The target is a multiubiquitin domain-containing protein from Bradyrhizobium.

Target sequence: MANDKEKEVKIVVNGTEHPVAKGTLTFDELTQIAFPGHPTDPNIVFSVTYDKAAQKPDHGSLLPGQEVEVKNHTVFDVTQTNRS

Starting binder sequence: SSLEERLRREAYVIILKELYSKTQLVLVDLIEPYEEKELSKELKEAQEEFQKVNAKYHEILQSPYISDEKFNELKKEMENLKIKFEEALKKVQ

Modelled complex:
């Protein structure tokens, strides 16, 4: 019987590979991957952009509350800035 | 002039973000064929170089002011790194 391991992909977040389940990732999941364990100052604003995603268009910005479908080598640029 | 300073900073951020994203994409193209294989010493060093640029990029994005000197230094570092990655990519093709 075939194993579901083919349902895992490697994405790239800020230059580092991360294995994740094939499917979608949320804005919050990506900010946690890029900046683990910390959120959390309400004056900090995260930005997520992507390329090579498994959707059309395959590039763009991901907003809070949105999801993006990923595949092998979907690429993310995750940044944080002060809202001030 | 305060408005002019904010617009200049925004332009710098746009340029750096675009260059960062393109540089990361070239790096991804370099490592993609090595799925299960160990990366060469040169590619491991390339990843480390990218992480140093990544740290500077995130630091500068958090600063309320970006001097012309800091902008030009980081832009040049990113451009040089992108060129290095592009040349390495050509050798694999």
């Amino acid at each position: 019987m075939a194993n579901d391991k083919e349902k895992e992909v490697k994405i790239v977040v800020n230059g580092t590979e991360h294995p994740v389940a094939k499917g979608t990732l949320t804005f919050d999941e990506l900010t946690q991957i890029a900046f683990p364990g910390h959120p959390t100052d309400p004056n900090i604003v995260f930005s997520v952009t992507y390329d090579k995603a498994a959707q059309k268009p395959d590039h763009g910005s991901l907003l809070p509350g949105q999801e993006v479908e990923v595949k092998n080598h979907t690429v993310f640029d995750v940044t944080q800035t002060n809202r001030s | 002039s305060s408005l002019e300073e904010r617009l200049r900073r925004e332009a710098y951020v746009i340029i750096l973000k675009e260059l960062y994203s393109k540089t990361q994409l070239v790096l991804v193209d370099l490592i993609e064929p090595y799925e299960e294989k160990e990366l060469s010493k040169e590619l491991k060093e390339a990843q480390e170089e990218f992480q140093k640029v990544n740290a500077k990029y995130h630091e500068i994005l958090q600063s309320p002011y970006i001097s012309d000197e800091k902008f030009n230094e980081l832009k040049k570092e990113m451009e040089n790194l992108k060129i290095k990655f592009e040349e390495a990519l050509k050798k694999v093709q």

All structures and binding outcomes here are computational predictions, and none has been measured.

The first trial makes Y20→N and S21→T in the binder's first helix, where Y20 rests on target D77 and S21 just grazes it. Predicted binding is improved, and both edits enter the parent sequence. N20 hydrogen-bonds to D77, while binder K17 gains a salt bridge to D77 and a hydrogen bond to target T79. The smaller amide may give the lysine better access to the carboxylate.

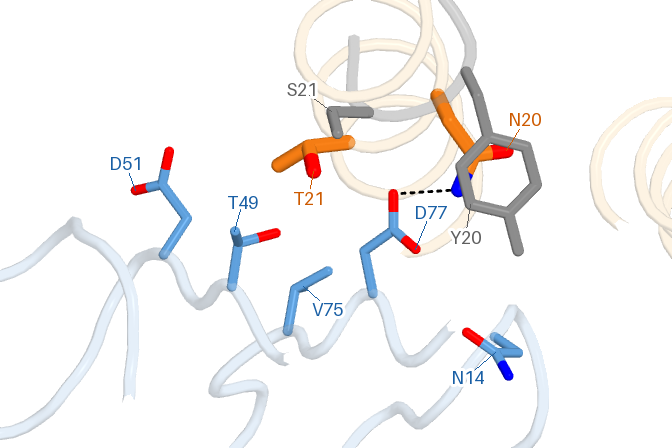
Y20→N and S21→T near target T49, D51 and D77, with old side chains gray, new ones orange and target residues blue. The close-ups each come from a single predicted structure, whose polar contacts are dashed; only those that persist from model to model count as bonds in the text.

Trial 2 combines K17→A and Q24→N. The lysine engages target S47, T49, D77 and T79, and the glutamine hydrogen-bonds to the target backbone at G15 and F76. The result is a large predicted loss, with no reliable binding pose. Alanine has no charge to offer and asparagine may fall short of the backbone, but either edit could be responsible.

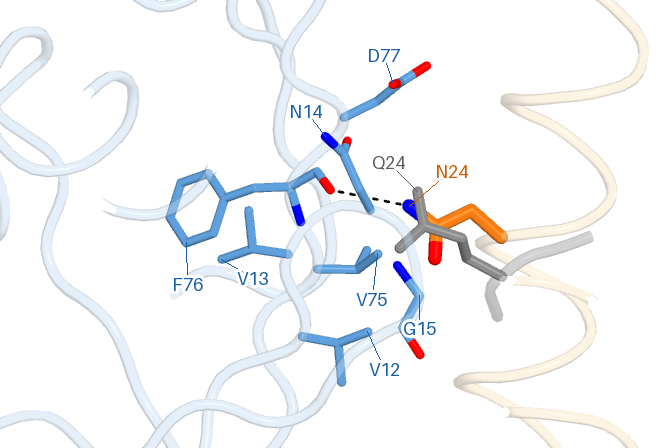
Q24→N beside target N14, G15, V75 and F76.

Trial 3 restores tyrosine alone, N20→Y, replacing the amide bonded to target D77. This is expected to reduce affinity. The ring lies on D77 and bonds to target N14, but binder K17 loses its hydrogen bonds to target S47 and T79. Asparagine seems the better neighbor for the lysine, at least alongside binder T21.

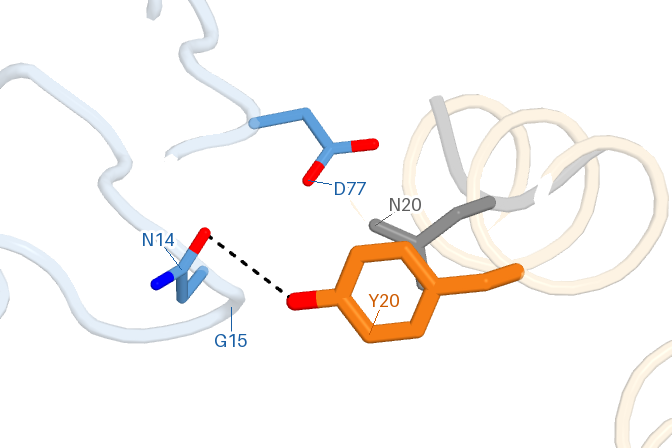
N20→Y near target N14 and D77.

Trial 4 makes H58→Q in the second helix, where the histidine leans on target T79. The variant is superior by the score and becomes the parent sequence. Glutamine keeps that contact and adds a hydrogen bond to the backbone of target V78, probably because its flexible amide can reach the edge of the strand.

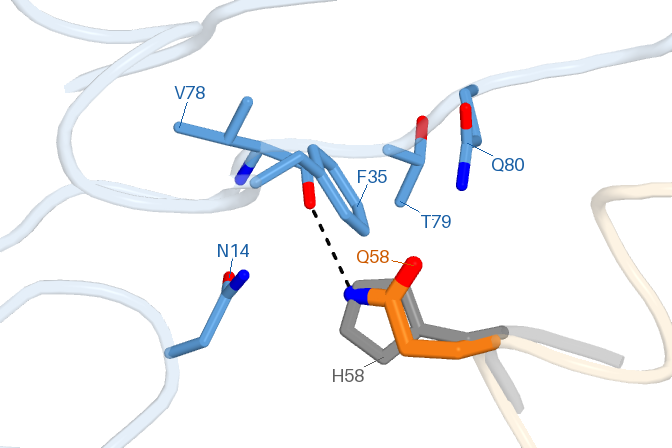
H58→Q beside target V78 and T79.

In trial 5, E35→R replaces a glutamate that only brushes target K10. Predicted binding is unchanged, and the edit is left behind. Arginine forms a salt bridge with target E17 but also puts positive charge near K10, and the effects may cancel.

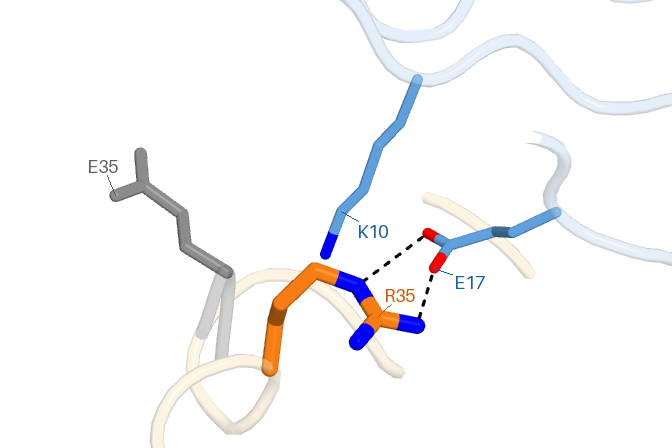
E35→R near target K10 and E17.

Trial 6 pairs Q51→L with Q62→A. Q51 hydrogen-bonds to target T16 and the N14 backbone, while Q62 makes a main-chain bond with target N82. The score is about level, so neither edit is kept. Leucine trades the polar bonds for packing on target G15, and alanine retains the N82 bond, which needs no side chain.

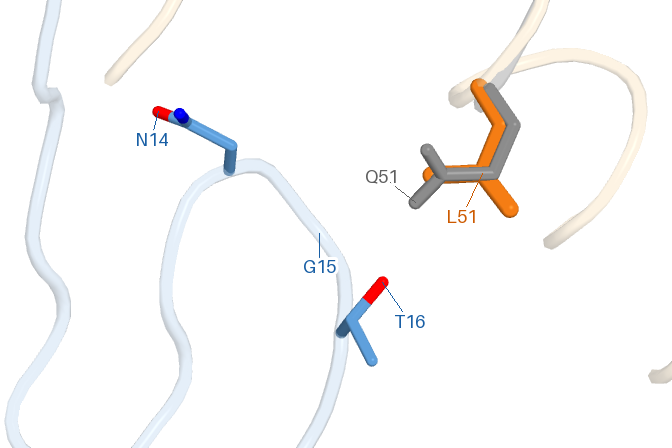
Q51→L beside target N14, G15 and T16.

Trial 7 tests F50→I and L61→F. F50 covers target N14 and G15, and L61 sits on target T79 with a backbone bond to T81. The pair gives a predicted loss. Both new residues still pack, but the bonds to target T81 and N82 disappear. The ring at 61 may push this end of the helix away, though the edit at 50 could also contribute.

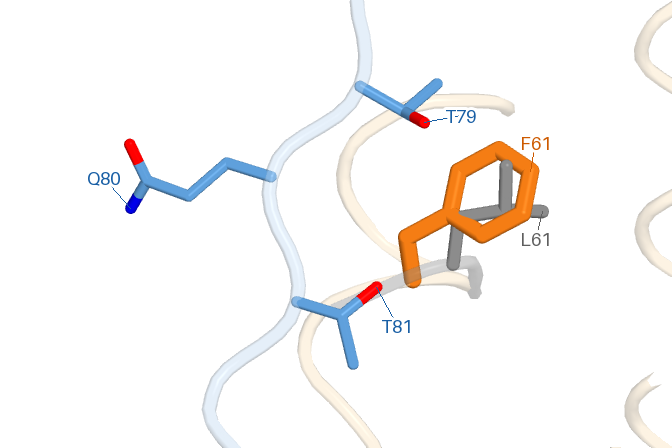
L61→F near target T79, Q80 and T81.

Trial 8 brings together N20→Y, T21→S, Q24→E and D29→E. N20 bonds to target D77, Q24 bonds to the target backbone at N14, G15 and F76, and T21 and D29 make only glancing contacts. Predicted binding holds steady, and the parent sequence stays. E24 keeps just the G15 bond and brings like charge near D77, while binder K17 loses its salt bridge. New links from binder S21 to D77 and binder E32 to target K52 may compensate, but the contacts do not fully explain the tie.

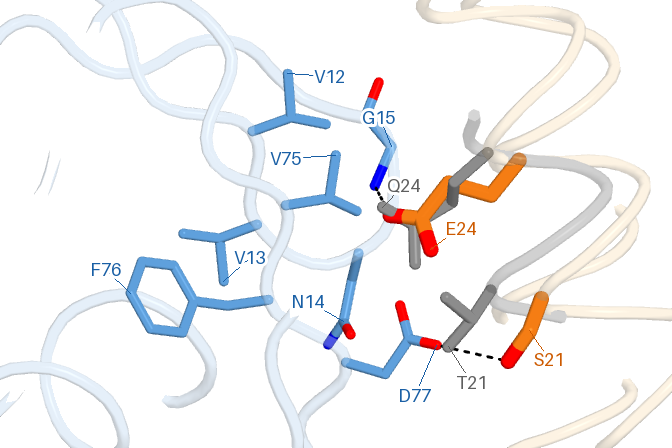
Q24→E and T21→S near target G15, F76 and D77.

In trial 9, L25→F replaces a leucine lying across target D51, K52 and V75. The variant is inferior by the score. Phenylalanine reaches target Y50, but binder K17 and N20 lose their polar links to target D77. The bulky ring probably shifts the helix at the expense of that network.

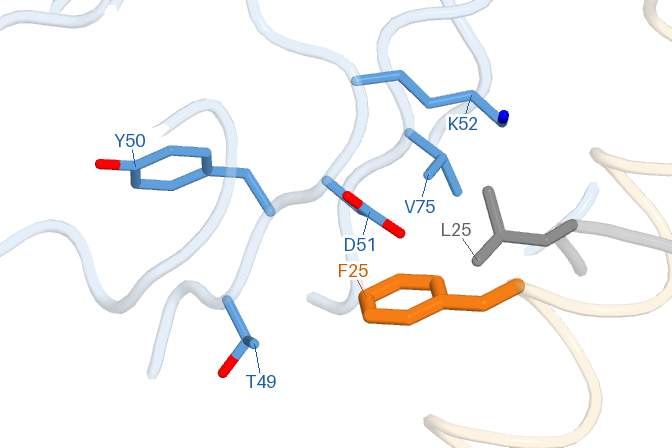
L25→F against target Y50, D51, K52 and V75.

Trial 10 tests Q51→L alone, removing the side chain bonded to target N14 and T16. Predicted binding is again unchanged, and the edit is not adopted here. Leucine settles on target G15, suggesting that packing serves about as well as those hydrogen bonds.

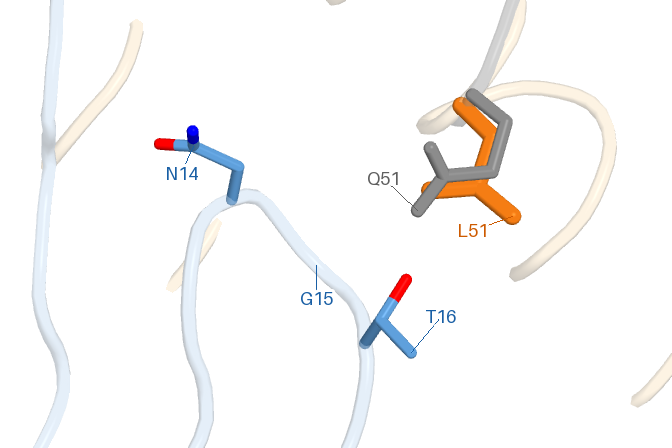
Q51→L near target N14, G15 and T16.

Trial 11 combines L25→A, E36→K, Q51→L and L61→I. L25 touches target D51, K52 and V75, E36 has no stable partner, Q51 bonds to target N14 and T16, and L61 contacts target T79 and T81. The set is expected to enhance affinity, and all of it joins the parent sequence. A25 still meets D51 and K52, K36 stays free, L51 lies on target G15, and I61 preserves leucine's contacts. Binder K17 now fits against target S47 and T49. Less bulk at 25 may let the helix sit closer, but no single edit can be credited.

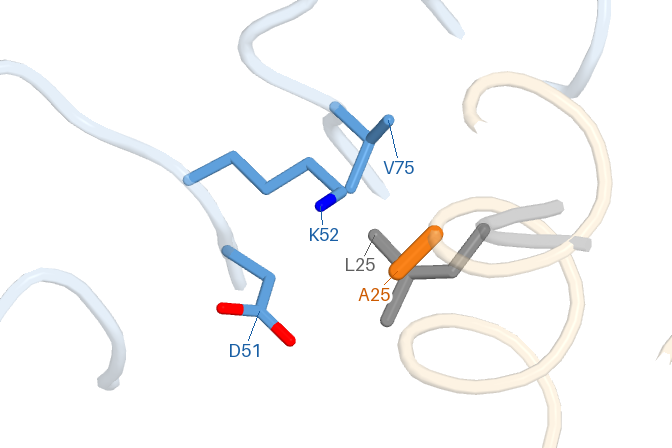
L25→A beside target D51, K52 and V75.

Trial 12 makes Q24→Y and F50→M, changing the glutamine bonded to the target backbone and the phenylalanine resting on target G15. Predicted binding is sharply reduced. Y24 touches G15 but makes none of the backbone bonds, and M50 finds no lasting contact. A rigid ring probably cannot stand in for the amide, although the loss of F50 may matter too.

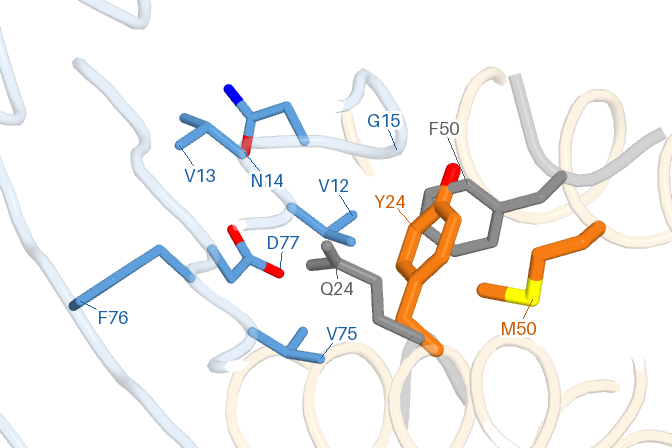
Q24→Y and F50→M near target N14, G15 and F76.

Trial 13 introduces N20→V, Q24→A, A25→V and Y57→F. N20 and Y57 hydrogen-bond to target D77, Q24 bonds to the target backbone, and A25 contacts target D51 and K52. A large predicted loss follows. V25 and F57 still pack, but the hydrogen bonds from 20, 24 and 57 are gone. Stripping these donors likely leaves the target's carboxylate and backbone poorly satisfied.

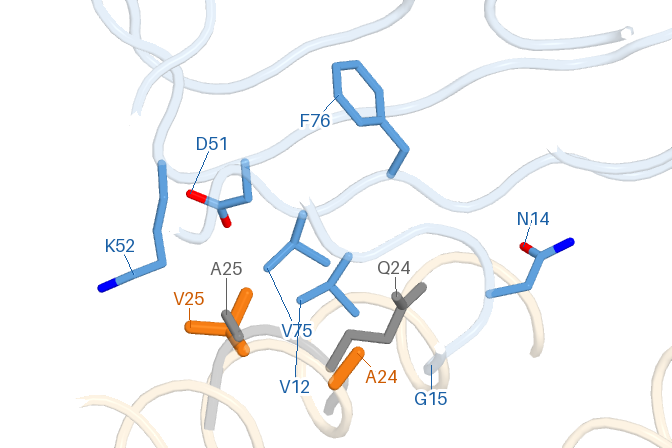
Q24→A and A25→V near target G15, D51, V75 and F76.

Trial 14 pairs V28→H with I61→R. V28 nestles among target V12, K52, H73 and V75, while I61 rests on target T79 and bonds through its backbone to T81. The variant is far inferior by the score, and no dependable pose emerges. Both sites may need compact nonpolar residues, though their roles cannot be separated here.

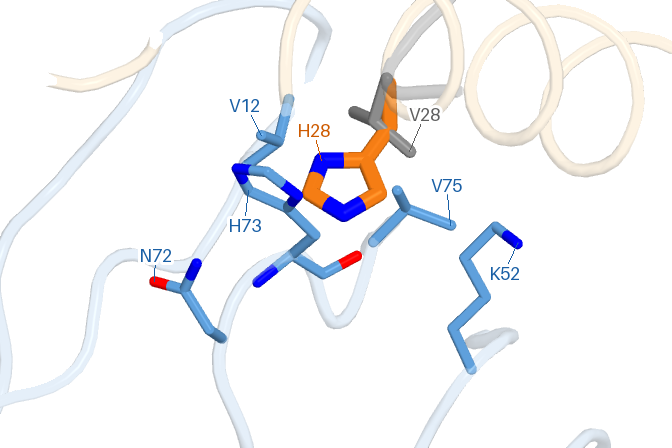
V28→H, with the variant overlaid on the earlier pose, near target V12, K52, H73 and V75.

In trial 15, Q58→V and Q62→H replace the glutamines bonded to the backbone of target V78 and N82. This is expected to reduce affinity greatly. Valine makes no persistent contact, histidine only skims target Q80, and both bonds vanish. Since alanine at 62 was tolerated in trial 6, the missing amide at 58 is a plausible cause, but histidine may also disturb the fit.

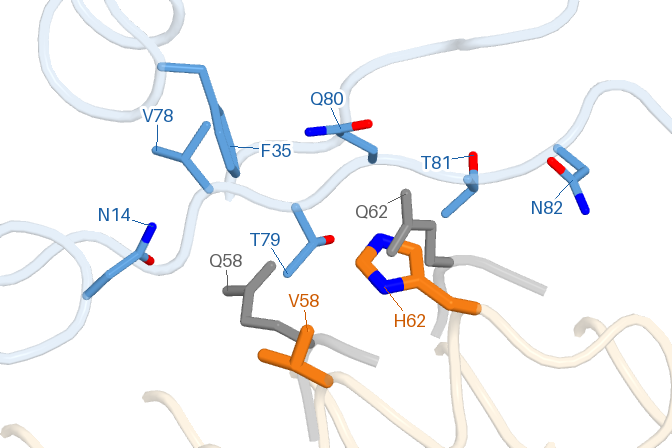
Q58→V and Q62→H beside target V78, Q80 and N82.

Trial 16 makes K17→P and V28→A, changing the lysine that spans target S47, T49, D77 and T79 and the valine among target V12, K52, H73 and V75. Predicted binding is reduced. Proline hardly reaches the target and may distort the helix, while alanine loses contact with both target valines. Either effect could account for the drop.

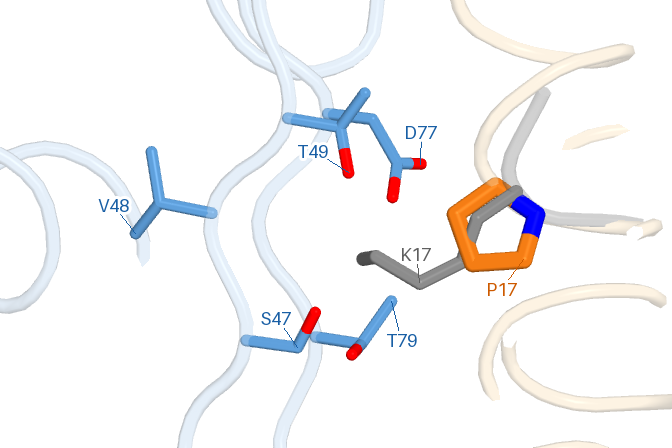
K17→P near target S47, T49, D77 and T79.

Trial 17 tests E32→K, at a position with no consistent target contact in the parent sequence. It gives a predicted loss. Lysine packs against target H73, while binder I31 loses its own contact there. Repulsion from target K52, which paired with E32 in some earlier models, is possible, but the contacts give no clear explanation.

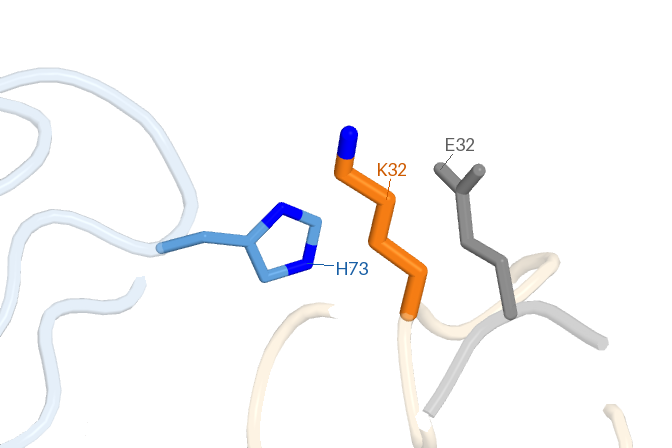
E32→K beside target H73.

Trial 18 combines Q24→H, V28→I, Y57→F and I61→K. Q24 bonds to the target backbone, V28 sits by target V12 and V75, Y57 bonds to target D77, and I61 lies on target T79. The predicted loss is large, and the binder adopts a different pose. H24 now bonds to target S47 and S61, and K61 pairs with D77. Changing so many anchors together probably undoes the original fit.

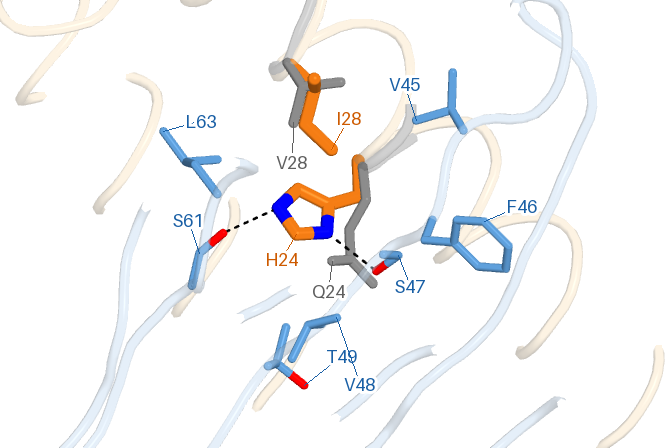
Q24→H and V28→I, with the old binder overlaid on the new pose, near target F46, S47, S61 and L63.

The best design is the parent sequence from trial 11, carrying Y20→N, S21→T, L25→A, E36→K, Q51→L, H58→Q and L61→I. It is far superior to the start by the score, and its interface is predicted with confidence.

Final binder sequence: SSLEERLRREAYVIILKELNTKTQAVLVDLIEPYEKKELSKELKEAQEEFLKVNAKYQEIIQSPYISDEKFNELKKEMENLKIKFEEALKKVQ

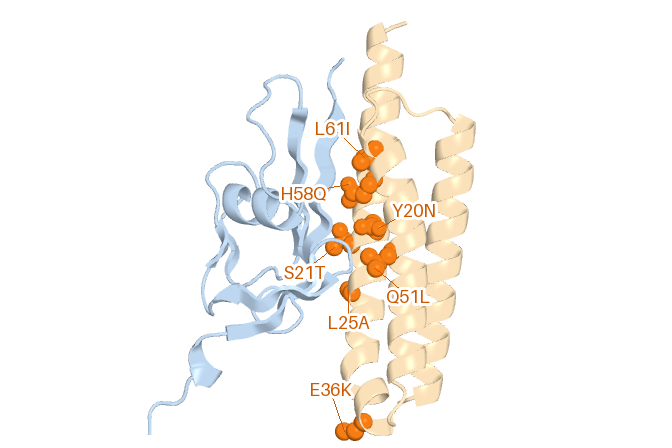
The final complex, with the target pale blue, the binder pale orange and side chains that differ from the start as orange spheres.

For this target, the predictions favor a binder that supplies polar partners along its strands. Target D77 is best served by lysine at binder position 17, with asparagine at 20 and tyrosine at 57 as further donors. Glutamine at 24 reaches the target backbone at N14, G15 and F76, and glutamine at 58 reaches it at V78. Around these, the models favor compact residues: threonine at 21 by target T49, alanine at 25 by D51 and K52, valine at 28 by V12 and V75, and isoleucine or leucine at 61 on T79. Several of these preferences rest on combined edits.

Binder position 51 accepts glutamine or leucine, and 35 accepts either charge. The predictions argue against an aromatic ring at 25, lysine at 32, and combinations that put bulkier residues at 28 or 61 or remove the hydrogen-bonding groups facing target D77 and the neighboring backbone.